User: The target is bacterial 3-hydroxyacyl-[acyl-carrier-protein] dehydratase FabZ.

Target sequence: MFDINEIKNINKHRYPFLLLDRVLEYEEGKRAKGLKNVTINEAFFNGHFPEQPILPGVLIIESMAQLASILTKDMGNVLGFLSSIYNARFLKPVVPGDQLIIEVEIYQRVKNLYRIKAKAEVSEKKVAAANLGFIILNVNEIKGKMNE

Starting minibinder: GSLVFKYDLPVSEEEVKLLAKLLKDTYEAILEENDLSDIKVEVSIEKIKDNEDGLADYEITSRFYR

Reply: Every structure and binding effect here is computed rather than measured.

User: In round one, what happens to affinity when the binder gets glutamine in place of Glu15?

Reply: Predicted affinity holds steady, so the starting design remains the incumbent. From the binder's helix, either side chain rests against target Pro56 and Val58 and hydrogen-bonds to the backbone of Gly57 and Val58. These contacts apparently need no negative charge.

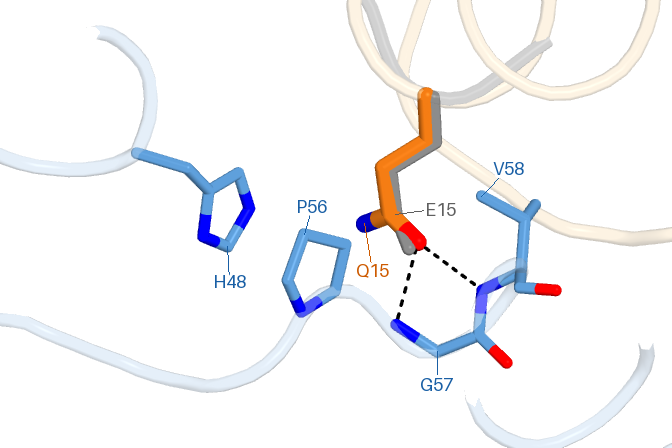
Glutamine (orange) in place of binder Glu15 (gray), with target His48, Pro56, Gly57 and Val58 in blue. Here and below, any dashes link polar atoms that lie close in one sampled model; the text follows the consensus of the predictions, so the two can differ.

User: With glutamate in place of Thr26, does the design bind more or less avidly?

Reply: About equally, by prediction, and the swap is not kept. The threonine, on the helix, only grazes target Tyr15 and Glu62. Glutamate reaches target His13 but brings its negative charge near Glu62, so a new contact and a repulsion may cancel.

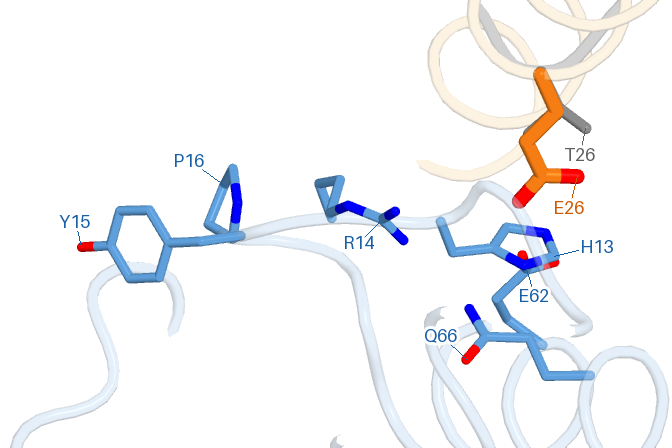
Glutamate in place of binder Thr26, near target His13, Tyr15 and Glu62.

User: Judge asparagine in place of Asp8: does binding drop?

Reply: No, predicted binding climbs sharply, making this the incumbent. The local contacts don't explain it: this first-strand position loses its backbone hydrogen bond with target Ile85, and binder Tyr7 loses its bond to target Leu82. Elsewhere, binder Leu3 gains contact with target Phe81 and Leu137, and binder Tyr27 bonds to the backbone of target Gly80. Removing the charge may let the binder settle differently.

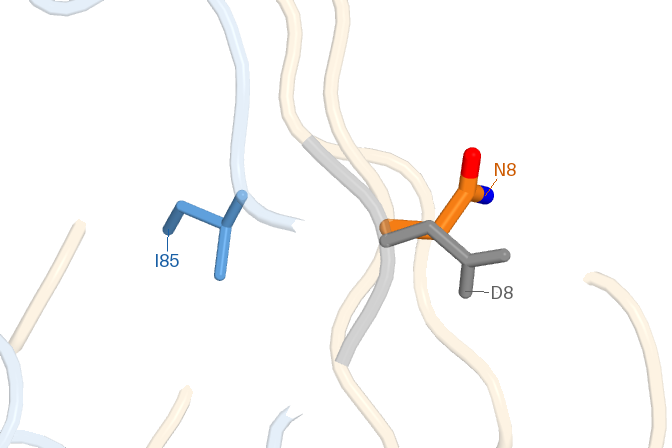
Asparagine in place of binder Asp8, beside target Ile85.

User: Suppose a variant has isoleucine in place of both Asn8 and Leu36, and tyrosine in place of both Leu9 and Glu33. Would it beat the incumbent?

Reply: Probably not; it is predicted to fall far short. In the incumbent, Leu36 nestles against target Val139, Ile142 and Lys143, Glu33 meets target Lys12, and Asn8 and Leu9 brush target Ile85. The variant cannot be placed reliably on the target, and no single swap can be blamed.

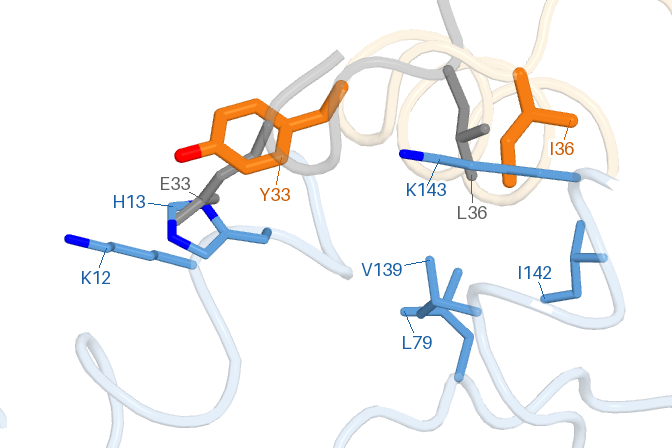
Isoleucine in place of binder Leu36 and tyrosine in place of Glu33, with target Lys12, Val139, Ile142 and Lys143.

User: What happens to affinity with tyrosine in place of Phe5?

Reply: Computed affinity falls steeply. Either ring lies against target Phe81, Ser83 and Ile135, but the contacts that binder Leu3 and Tyr27 gain in round three disappear, while binder Tyr7 regains its bond and Asn34 meets target Leu79. The added hydroxyl may fit poorly in this largely nonpolar patch.

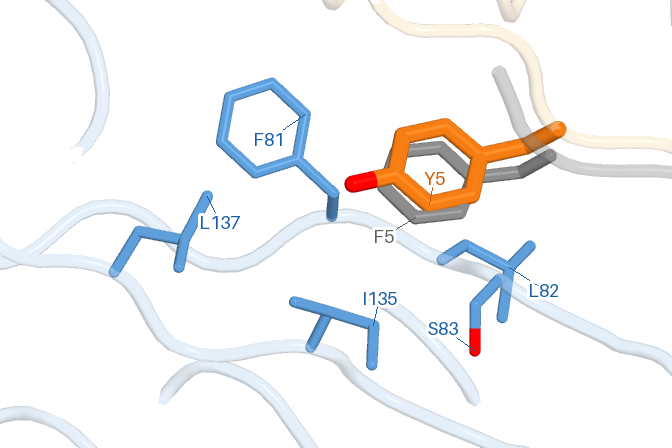
Tyrosine in place of binder Phe5, with target Phe81, Ser83 and Ile135.

User: Take glutamate in place of Phe5, glycine in place of Ile30, and glutamine in place of both Glu15 and Glu33. Is binding more or less avid?

Reply: Far less avid, as modelled. Position 5 lets go of the target, glycine scarcely reaches target Leu79, and position 33 leaves target Lys12. The binder shifts, bringing its Tyr7 against target Lys92 and Pro93. Glutamine at 15 is harmless alone in round one, so lost nonpolar packing is a plausible cause, though the swaps aren't separated.

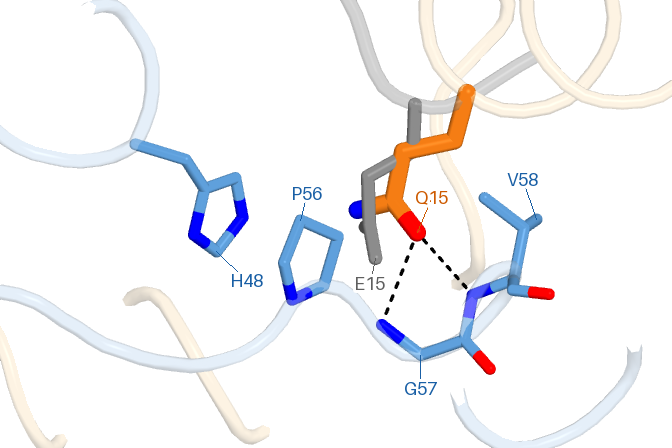
Glutamine in place of binder Glu15, near target Pro56, Gly57 and Val58.

User: Judge glutamate in place of each of Gly1, Leu18 and Lys40, with leucine in place of Val11: does binding drop?

Reply: Yes, predicted binding drops heavily, and no dependable bound arrangement emerges. The incumbent's Leu18 sits against target Pro56, Val58 and Leu59, where burying a charge would probably be costly. Its Gly1 shares a backbone bond with target Glu148, Val11 skims target Val58 and Phe90, and Lys40 has no lasting contact. Each swap's share is unknown.

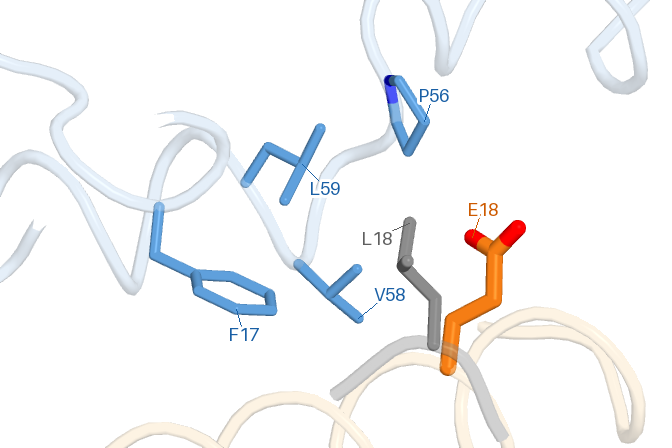
Glutamate in place of binder Leu18, with target Phe17, Pro56, Val58 and Leu59.

User: If built, would a design with phenylalanine in place of Tyr27 beat the incumbent?

Reply: Most likely, yes; it is predicted to bind better and becomes the incumbent. This helix residue gives up its hydrogen bonds to the backbone of target Gly80 and Leu82 but keeps its ring against Phe81. Binder Tyr7 now bonds to target Leu82, Asn8 pairs with target Ile85, and Pro10 meets target Ala88, although binder Leu3 and Leu18 lose some contact. Dropping the hydroxyl may free the target's backbone for the binder's first strand.

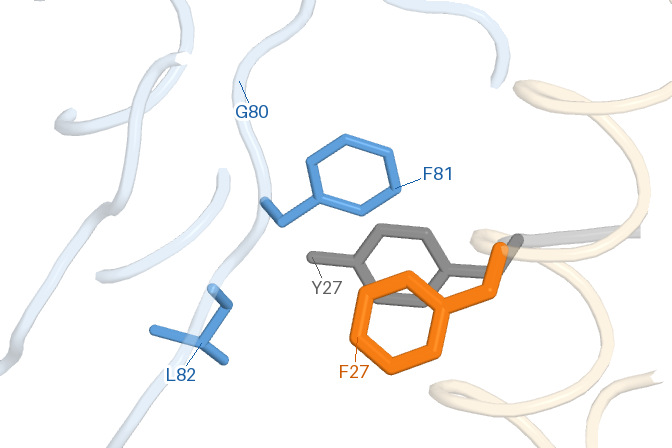
Phenylalanine in place of binder Tyr27, with target Gly80, Phe81 and Leu82.

User: What does aspartate in place of Glu42 do to affinity?

Reply: Affinity is expected to stay level, and the incumbent stands. Neither residue, on the binder's second strand, makes lasting contact with the target, which probably explains why shortening the side chain matters so little.

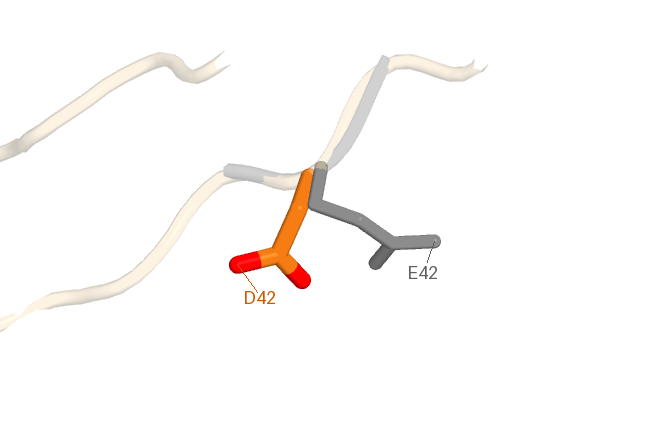
Aspartate in place of binder Glu42, with no target residue close enough to draw.

User: Does glycine in place of Arg66 make binding more or less avid?

Reply: Neither; the predictions are about even, so arginine stays. At the binder's tail, it leans on target Met146 and hydrogen-bonds to Asn147, whereas glycine hardly reaches Met146. Such contacts at a chain end seem to be worth little.

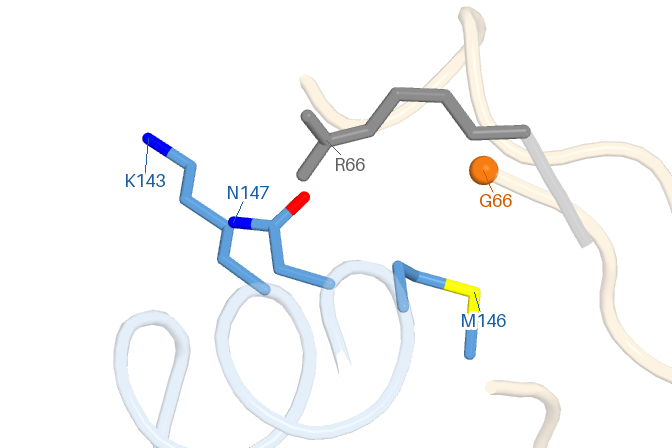
Glycine in place of binder Arg66, near target Lys143, Met146 and Asn147.

User: Judge isoleucine in place of Phe5: does binding drop?

Reply: Yes, modelled binding drops a long way. Isoleucine still touches target Phe81 and Ser83 but misses Ile135. Further along the strand, binder Asn8 loses its bond with target Ile85, and Pro10 leaves target Ala88 and Phe90. Given the tyrosine result, the site seems to need a flat ring with no polar tip.

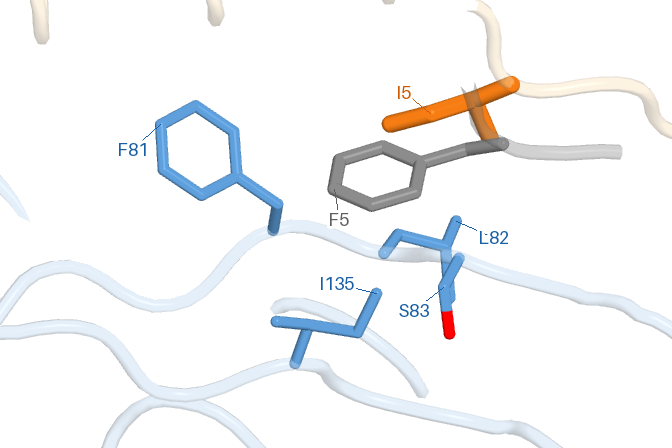
Isoleucine in place of binder Phe5, with target Phe81, Ser83 and Ile135.

User: Would a variant with arginine in place of Phe64 outdo the incumbent?

Reply: Probably not; its computed binding is far weaker. From the binder's third strand, phenylalanine presses against target Phe81 and Met146, while arginine keeps only a faint touch on Met146. A charged group is presumably a poor partner for these nonpolar side chains.

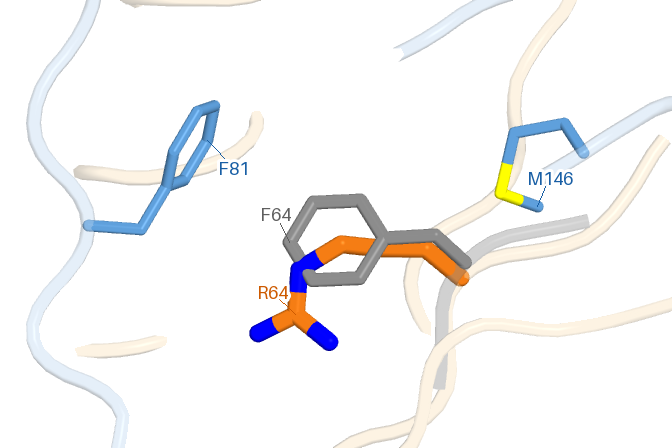
Arginine in place of binder Phe64, with target Phe81 and Met146.

User: What happens to affinity with glutamine in place of Asn8?

Reply: It holds steady in the prediction, so asparagine remains. Both make the same backbone hydrogen bond with target Ile85, which suggests that the length of a neutral, polar side chain matters little here.

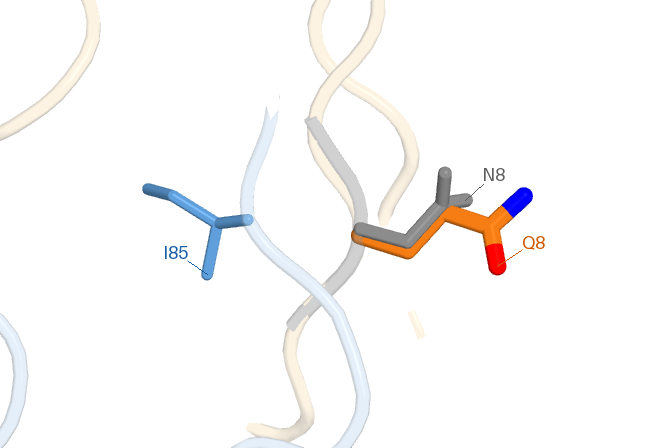
Glutamine in place of binder Asn8, beside target Ile85.

User: With aspartate in place of Phe64, does the design bind more or less avidly?

Reply: Far less avidly, by prediction. The variant has no trustworthy position on the target, so its contacts are unknown. Like arginine, aspartate puts a charge where a ring covers target Phe81 and Met146, suggesting that neither sign suits this patch.

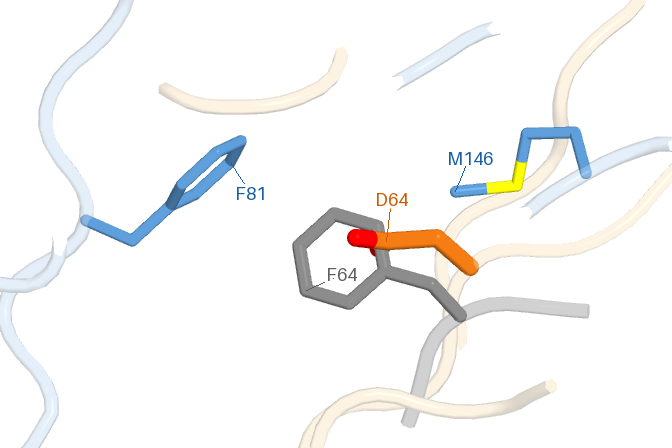
Aspartate in place of binder Phe64, with target Phe81 and Met146.

User: Judge serine in place of Asn8, valine in place of Pro10, leucine in place of Phe64 and asparagine in place of Arg66: does binding drop?

Reply: No, predicted binding climbs, and all four swaps enter the incumbent. Serine keeps the backbone bond with target Ile85, leucine stays on target Phe81 but leaves Met146, and asparagine touches Met146 without bonding to Asn147. Valine only grazes target Phe90, where proline rests on both that residue and Ala88. Binder Gly1 gains a backbone bond with target Met146 and Leu9 settles on target Ile85, while Phe5 loses target Ile135. The strand may sit better overall, but no one swap earns the credit.

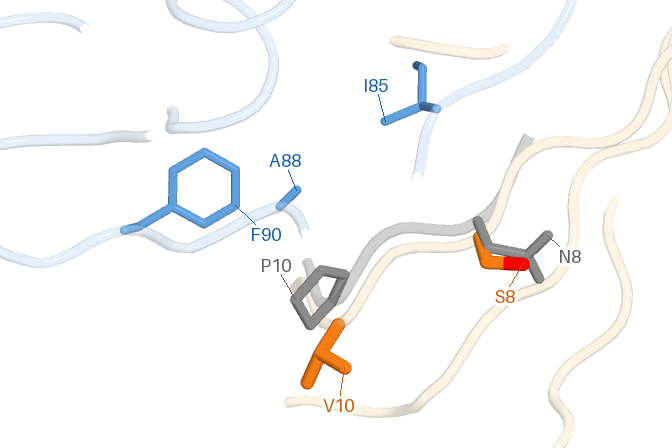
Serine in place of binder Asn8 and valine in place of Pro10, with target Ile85, Ala88 and Phe90.

User: If built, would a variant with aspartate in place of Glu14 beat the incumbent?

Reply: Probably not; they are predicted to be even, and glutamate stays. It only skims target Gly47 and His48 from the helix, so the shorter aspartate seems to sacrifice little by losing touch.

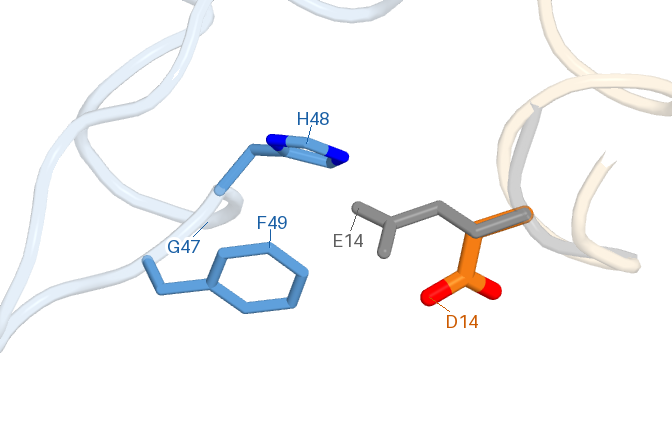
Aspartate in place of binder Glu14, near target Gly47, His48 and Phe49.

User: What happens to affinity with valine in place of Lys6, tyrosine in place of Leu9, alanine in place of Leu64 and glutamate in place of Asn66?

Reply: Expected affinity falls sharply, with no credible placement on the target. In the incumbent, Lys6 makes only glancing contact, while Leu9, Leu64 and Asn66 rest on target Ile85, Phe81 and Met146, respectively. Alanine may be too small and tyrosine too bulky. Tyrosine at 9 also features in round four's loss, but neither round isolates it.

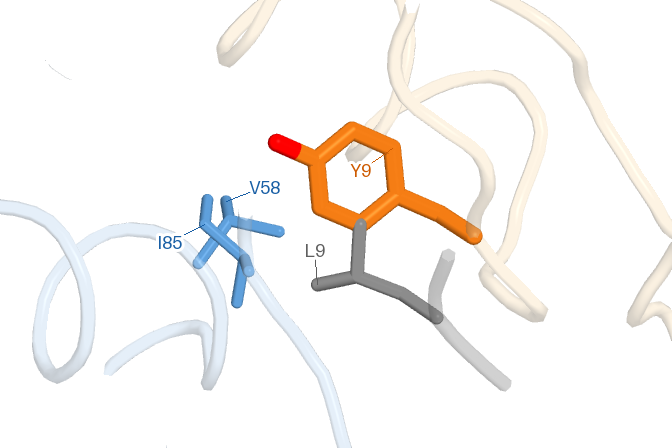
Tyrosine in place of binder Leu9, with target Val58 and Ile85.

User: Is binding more or less avid with aspartate in place of Leu3?

Reply: Less avid, as computed, so the incumbent stands. Leucine, early in the first strand, lies against target Leu137, Lys145 and Met146. Aspartate holds none of them, and binder Gly1 loses its bond with Met146, though Phe5 regains target Ile135. A short, charged side chain probably cannot replace that nonpolar contact.

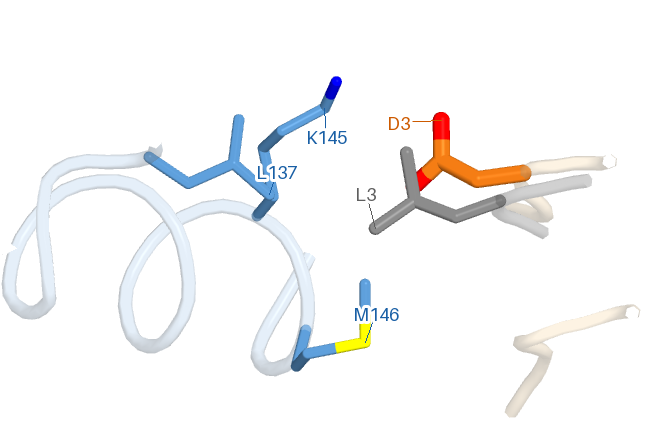
Aspartate in place of binder Leu3, with target Leu137, Lys145 and Met146.

User: Which design is best overall?

Reply: The incumbent from round fifteen, predicted to bind far better than the start. Its changes are Ser8, Val10, Phe27, Leu64 and Asn66.

Final sequence: GSLVFKYSLVVSEEEVKLLAKLLKDTFEAILEENDLSDIKVEVSIEKIKDNEDGLADYEITSRLYN

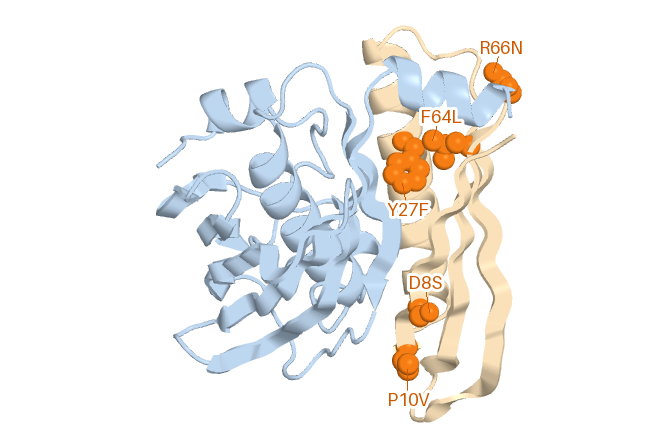
The whole final complex, with the target pale blue, the binder pale orange and side chains that differ from the start as orange spheres.

User: What does this target want from a binder?

Reply: The predictions favor nonpolar cover around target Phe81: phenylalanine at binder positions 5 and 27, and leucine or phenylalanine at 64. Binder Leu3 extends that cover to target Leu137 and Met146. They also favor a neutral, polar residue at binder position 8, in a strand that runs along target Leu82 to Ile85.

On the binder's helix, glutamate or glutamine at 15 meets the backbone of target Gly57 and Val58. Binder Leu9, Leu18, Ile30 and Leu36 add nonpolar contacts, though they change only in combined swaps, so their individual worth is uncertain. Positions 14, 42 and 66 look more forgiving.

The predictions argue against tyrosine at 5 or 27, isoleucine at 5, aspartate at 3 or 8, and a charge of either sign at 64.